Side-chain changes in a minibinder against a universal stress protein

The surface covered by this 78-residue minibinder lay on a universal stress protein from Zetaproteobacteria. It comprised a β-strand near the target's C-terminus, with backbone groups free for pairing, and the neighbouring helices and loops, where nonpolar side chains sat among charged ones. All structures and binding effects described here were computed, and none was measured.

Target sequence: MIRSGKIVVPTDFTEQSSEALRRACVLAKKFDAEVHLVHVIDPSLYFETDMISIMPLDEISEAQHEGAKKRLDEQAATVDCPVITHLEDAVTEAARTISIFAGKMDADLIVIGRHGRQGMLEHMLLGSTVERVVRYAPCSVLVAMPHGLVGAAEAE

Starting binder sequence: SGIRAVIEPIDGEPEDPNSVFLYVELYDEDGELLVADDVQAQKVDEGVFEAVIPDKDDNVYVLTIYDDGGDYTVDVEQ

Co-folded model of the target and the binder:
Amino acid sequence: MIRSGKIVVPTDFTEQSSEALRRACVLAKKFDAEVHLVHVIDPSLYFETDMISIMPLDEISEAQHEGAKKRLDEQAATVDCPVITHLEDAVTEAARTISIFAGKMDADLIVIGRHGRQGMLEHMLLGSTVERVVRYAPCSVLVAMPHGLVGAAEAE
Amino acid sequence: SGIRAVIEPIDGEPEDPNSVFLYVELYDEDGELLVADDVQAQKVDEGVFEAVIPDKDDNVYVLTIYDDGGDYTVDVEQ
Repeated sequence: MIRSGKIVVPTDFTEQSSEALRRACVLAKKFDAEVHLVHVIDPSLYFETDMISIMPLDEISEAQHEGAKKRLDEQAATVDCPVITHLEDAVTEAARTISIFAGKMDADLIVIGRHGRQGMLEHMLLGSTVERVVRYAPCSVLVAMPHGLVGAAEAE
Repeated sequence: SGIRAVIEPIDGEPEDPNSVFLYVELYDEDGELLVADDVQAQKVDEGVFEAVIPDKDDNVYVLTIYDDGGDYTVDVEQ
């Protein structure tokens, strides 16, 4: 199962991705694996409203990378296992970028978070980044639900 | 182990014949729910898939999943 010793955790800096990171660290300790926390800079993924256009990359890109790096470091510090952080620039979309990254890393597992709903089959959402990561992943995937909300909607 | 598993395929048109996408619930011997997560399990042999899932208390379960014509059974190790 954990052969190369690498677990990839995509993050969008939400509580869902923090839970995914925590669970990846549990697995990493068990299997003596590395945790690779990756954020994809992709305006279309994070700006589903008024930032559909490609931003002027050269002038804004440095600020986005610096901000994302700080957020990655902050999120990595929330767990008590070593975390290696990565920034990836999307060319097309986040899910494809994550899948290519995991393949290049020879990752054994992707741990990705999502909102909890019921623990039933109806929580599968078409067209989501999670669904596309699962579809294209070159390795196993754990879709981590918030633990305190197993089989239920996220607590408010 | 005394861990009981319930597995349901997730409708989503798996594109990789070497993987299955499953909803998994694990229960302890007392019937308490331990985990309820989705997993994409990779094929390790013909009709055999593997997954790992940690529960809320950071116990890690290794699942060996057997596909017998769409009927899944599972062996759970801690």

The first design carried P54V, in the binder's fourth strand. The proline had touched target Arg23, Val26, Leu27 and Leu142, and its backbone had hydrogen-bonded to Arg23. The change greatly increased predicted affinity, and this design became the running best. Val54 kept the packing against Arg23, Val26 and Leu27, while binder Val35 gained a contact with target His147. Valine probably suited the strand better than proline while still covering the nonpolar patch.

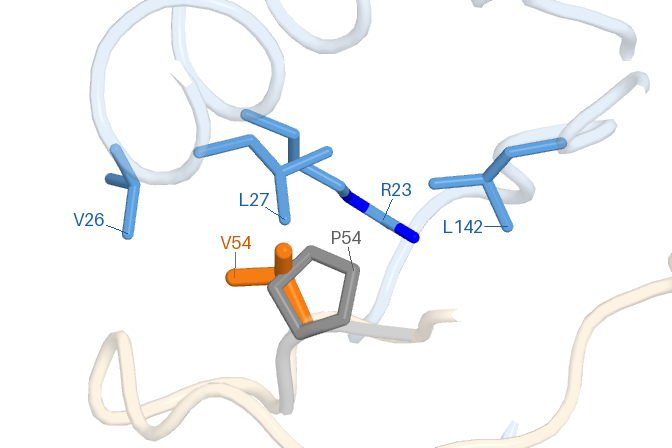
P54V beside target Arg23, Val26, Leu27 and Leu142, with the old side chain gray, the new one orange and target residues blue. These views use one predicted model apiece and draw its polar contacts as dashes; the discussion ignores those that don't recur across predictions.

Q42F replaced a third-strand glutamine that had lain against target Cys139 and Ser140 and hydrogen-bonded to the Cys139 backbone. The variant was expected to bind far more weakly than the running best. It could not be placed reliably on the target, perhaps because phenylalanine added bulk and could not supply that hydrogen bond.

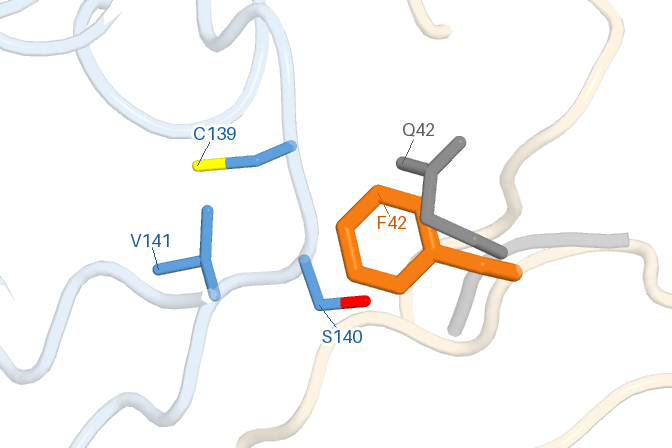
Q42F laid onto the earlier design's pose, with target Cys139, Ser140 and Val141.

V54H exchanged the valine resting on target Arg23, Val26 and Leu27 for histidine. Compared with the running best, it produced much looser modelled binding. No dependable pose emerged, and the larger, more polar ring was presumably a poor match for this patch.

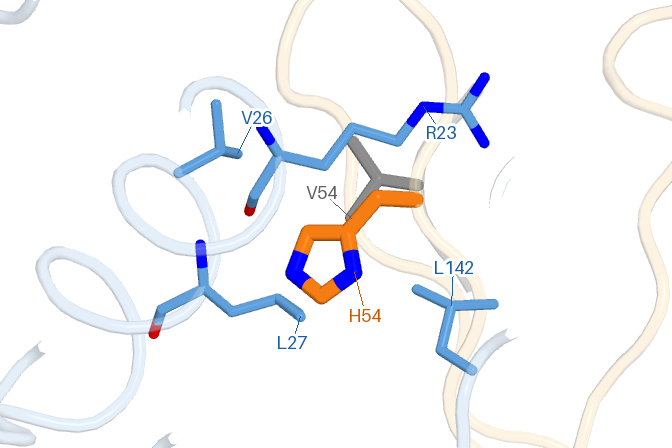
V54H laid onto the earlier design's pose, with target Arg23, Val26, Leu27 and Leu142.

K56E reversed the charge of a binder loop residue that had touched target His147. The variant performed far worse in the predictions than the running best. Its position on the target was uncertain, so contacts offered no explanation, although another carboxylate may have been unwelcome among the binder's nearby aspartates.

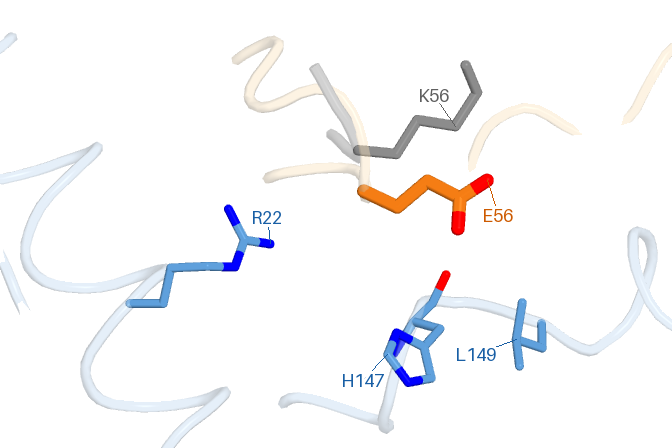
K56E with target Arg22, His147 and Leu149.

V35F enlarged a third-strand valine that had also leaned on target His147. The change sharply decreased predicted affinity. The complex had no well-defined arrangement, possibly because the site lacked room for an aromatic ring.

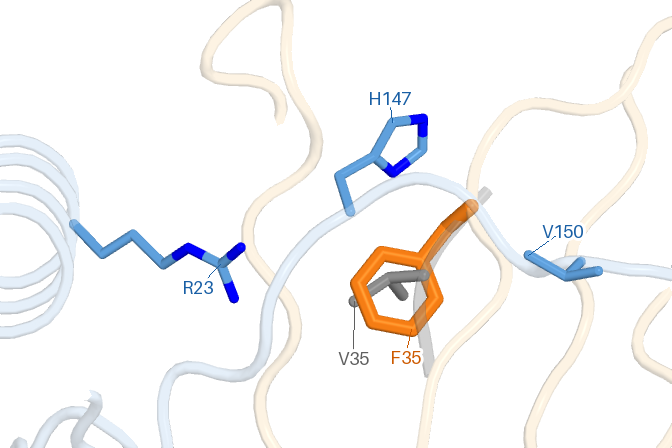
V35F with target Arg23, His147 and Val150.

L34F altered the preceding binder residue, which had only grazed target His147. Much weaker binding than that of the running best was predicted. Phe34 brushed target Val150 instead, and binder Val35 lost its contact with His147. The ring may have disturbed this edge of the interface, though such small shifts hardly explained so large a loss.

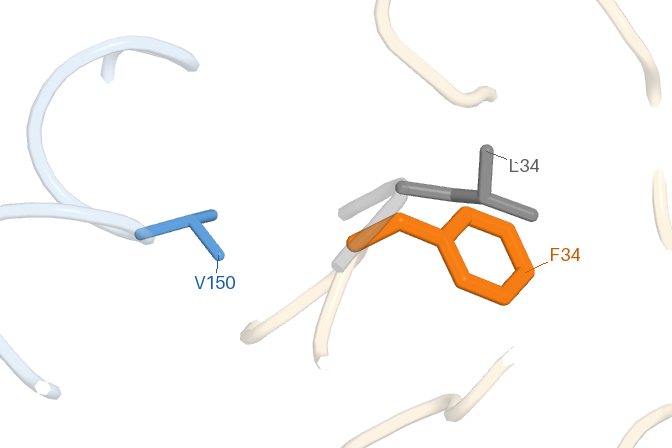
L34F with target Val150.

D37Y removed a third-strand aspartate that had formed a salt bridge with target Arg23, hydrogen-bonded to the Met145 backbone and touched Leu142 and Val143. It produced far looser computed binding than the running best. No trustworthy pose was found. A bulky, neutral tyrosine probably could not replace a compact carboxylate serving two polar partners.

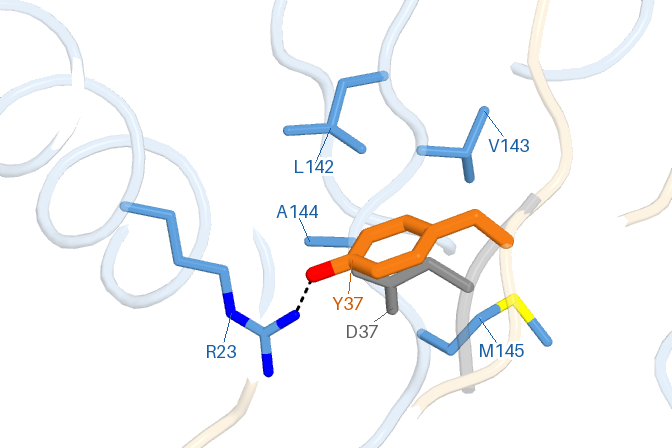
D37Y with target Arg23, Leu142, Val143 and Met145.

D38L changed the next residue in that strand, which had met target Val143 through both packing and a backbone-to-backbone hydrogen bond. The variant was predicted to perform on par with the running best and was not kept. Leu38 preserved both interactions and reached target Leu126, while binder Phe21 and Tyr23 gained contacts with target Leu126 and His123, respectively. The extra packing apparently brought no net benefit.

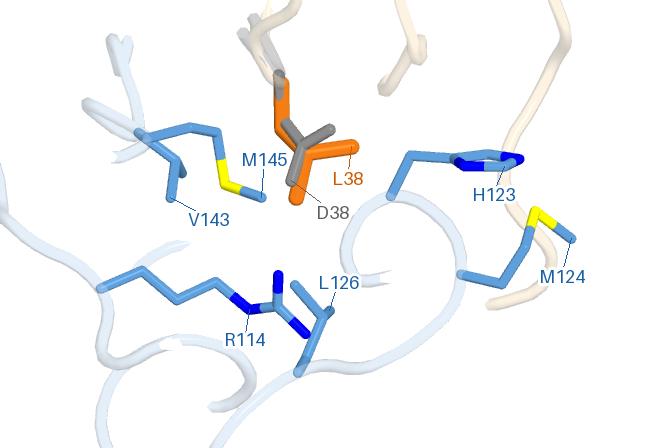
D38L with target Arg114, His123, Leu126 and Val143.

V52F replaced a fourth-strand valine that had rested against target Leu27 and Phe31. The change left predicted affinity about the same, and valine was retained. Phe52 still touched Phe31 but traded Leu27 for target Ile2, suggesting an even exchange of nonpolar contacts.

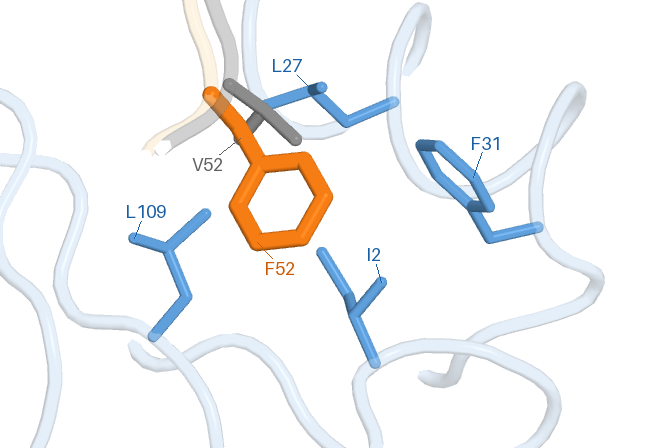
V52F with target Ile2, Leu27, Phe31 and Leu109.

E25A shortened a second-strand glutamate that had made no lasting contact with the target. Binding was expected to match that of the running best, and the change was not carried forward. Alanine made no lasting contact either, which probably explained the indifference.

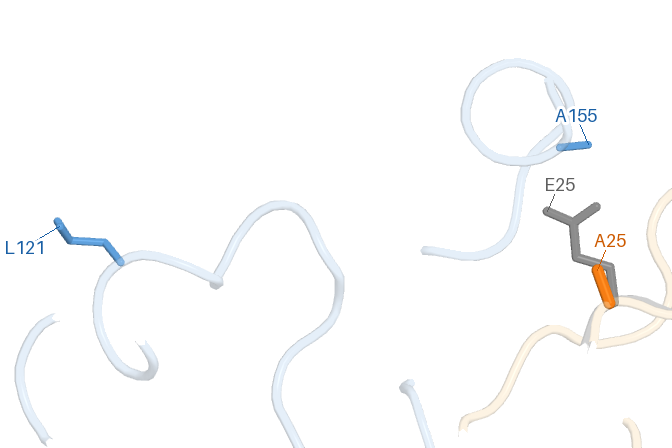
E25A with target Leu121 and Ala155.

G12L added a side chain to a binder loop where glycine had had no consistent partner on the target. It produced tighter predicted binding and joined P54V in the running best. Leu12 lay against target Glu131 and Val134, and binder Glu13 gained a backbone hydrogen bond to target Arg135. The leucine seemed to anchor the loop on this helix, extending the interface.

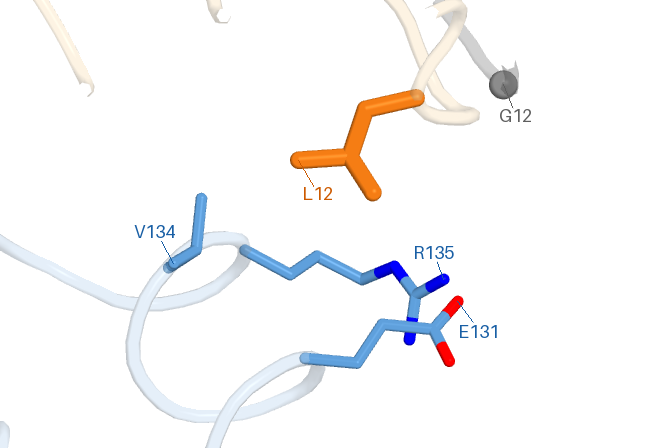
G12L with target Glu131, Val134 and Arg135.

D38L was then made in this new background, where Asp38 had a salt bridge to target Arg114 as well as its contacts with Val143. The variant performed about as well as the running best in the predictions, and aspartate stayed. Leu38 kept the Val143 contacts without the salt bridge. Binder Leu12 and Glu15 gained backbone hydrogen bonds to target Arg135, and Glu15 paired with target Arg96, while binder Glu13 and Asp55 lost backbone hydrogen bonds to target Arg135 and His147. Gains and losses may have cancelled.

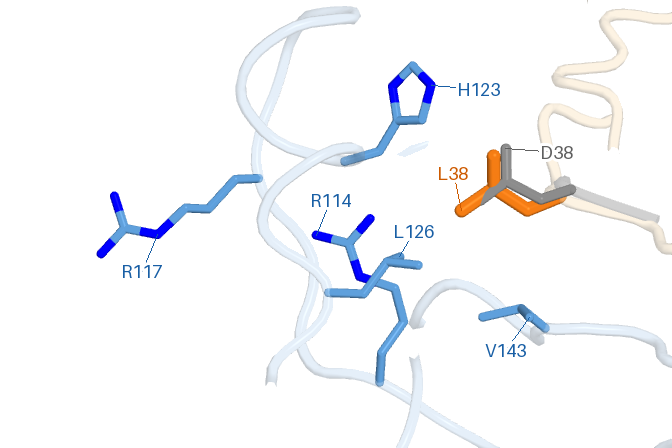
D38L in the Leu12 background, with target Arg114, Arg117, Leu126 and Val143.

D38I replaced the same aspartate, the partner of target Arg114 and Val143, with isoleucine. The change greatly decreased modelled affinity. Ile38 kept the Val143 contacts and touched target Leu126, but binder Leu12 lost its packing on target Val134, binder Phe21 left Val143, and binder Gln40 lost its hydrogen bond to the Val134 backbone. Since leucine had been tolerated, the missing salt bridge was an insufficient explanation. More likely, isoleucine's branching next to the backbone displaced its neighbours.

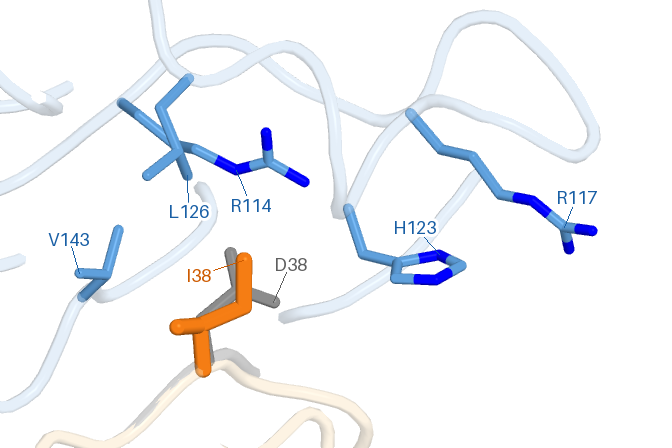
D38I with target Arg114, Arg117, Leu126 and Val143.

V54D put a carboxylate where valine had covered target Arg23, Val26 and Leu27. The variant was expected to bind much more weakly than the running best. It had no reliable pose. Despite the nearby arginine, stripping water from a charge against Val26 and Leu27 was probably costly, in keeping with the result for histidine.

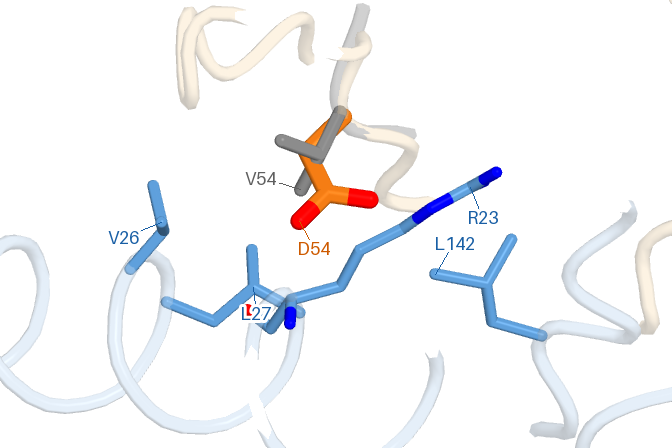
V54D laid onto the earlier design's pose, with target Arg23, Val26, Leu27 and Leu142.

Q40L replaced a third-strand glutamine that had touched target Val134 and Val141, hydrogen-bonding to the backbone of the first and pairing its own backbone with the second. It produced tighter computed binding and was added to the running best. Leu40 kept the packing and strand pairing, giving up the bond to Val134. Binder Glu15 gained a salt bridge to target Arg96, a backbone hydrogen bond with Arg135 and contact with Tyr136, while binder Asp55 lost its bond to target His147. A nonpolar side chain plausibly suited the two valines better.

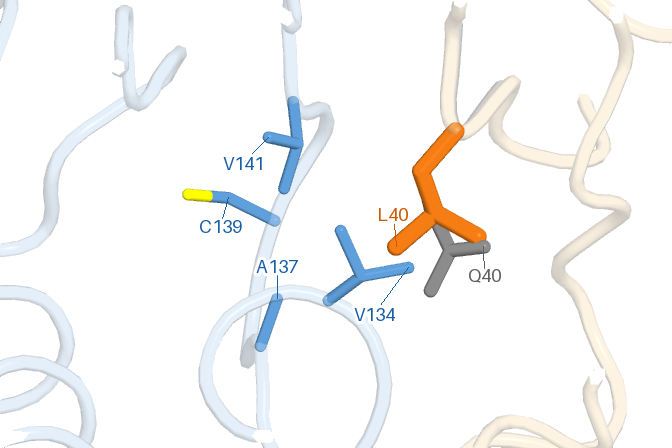
Q40L with target Val134, Ala137, Cys139 and Val141.

D37W substituted tryptophan for the aspartate that had engaged target Arg23, Leu142 and the Met145 backbone. The variant was predicted to perform far worse than the running best. Trp37 merely rested on Arg23, with both polar interactions gone. Farther away, binder Leu12 left target Glu131 and Val134, and binder Glu15 lost its salt bridge to target Arg96. As with tyrosine, a large ring seemed unable to stand in for the carboxylate, and it may have shifted the whole binder.

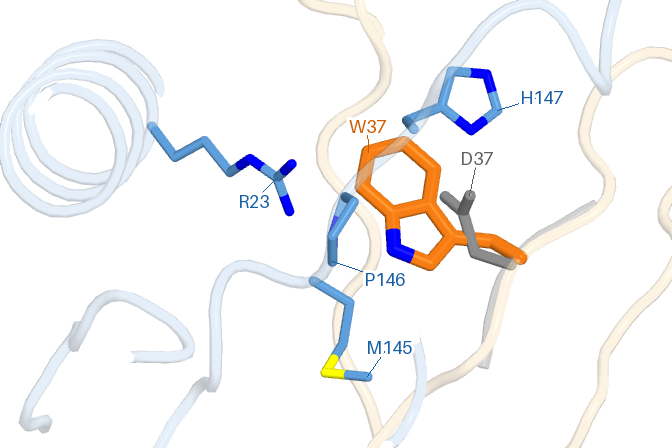
D37W, with the old binder laid onto the new pose, beside target Arg23, Met145, Pro146 and His147.

The best design overall was G12L+Q40L+P54V. It ranked far above the starting binder, and its interface was predicted with confidence.

Final binder sequence: SGIRAVIEPIDLEPEDPNSVFLYVELYDEDGELLVADDVLAQKVDEGVFEAVIVDKDDNVYVLTIYDDGGDYTVDVEQ

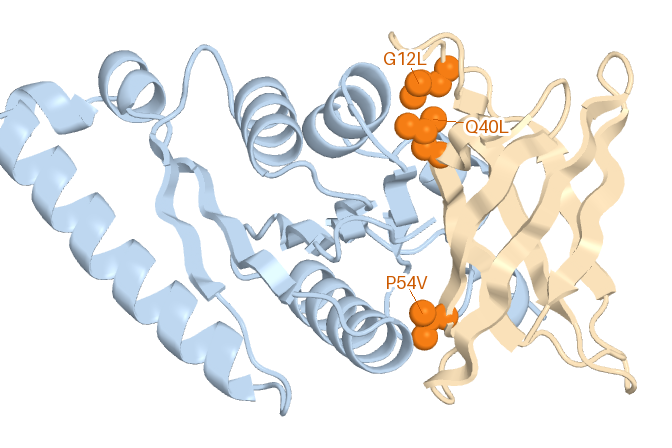
The whole final complex, with the target pale blue, the binder pale orange and the side chains that differ from the start as orange spheres.

The predictions favored a binder whose third strand paired, through the backbones of positions 38 and 40, with target Val143 and Val141. Along that strand they favored leucine at 40, against target Val134 and Val141, flanked by polar anchors: Asp37 for target Arg23 and the Met145 backbone, and Gln42 for the target's Cys139 backbone. On the helices they favored aliphatic side chains, with binder Val54 against target Arg23, Val26 and Leu27, and binder Leu12 against target Glu131 and Val134. Binder Glu15, Phe21, Asp58 and Val60 also made contacts but were never varied.

Binder position 38 accepted aspartate or leucine, 52 valine or phenylalanine, and 25 glutamate or alanine. The predictions disfavored the aromatic replacements tried at 34, 35, 37 and 42, isoleucine at 38, glutamate at 56, and proline, histidine or aspartate at 54.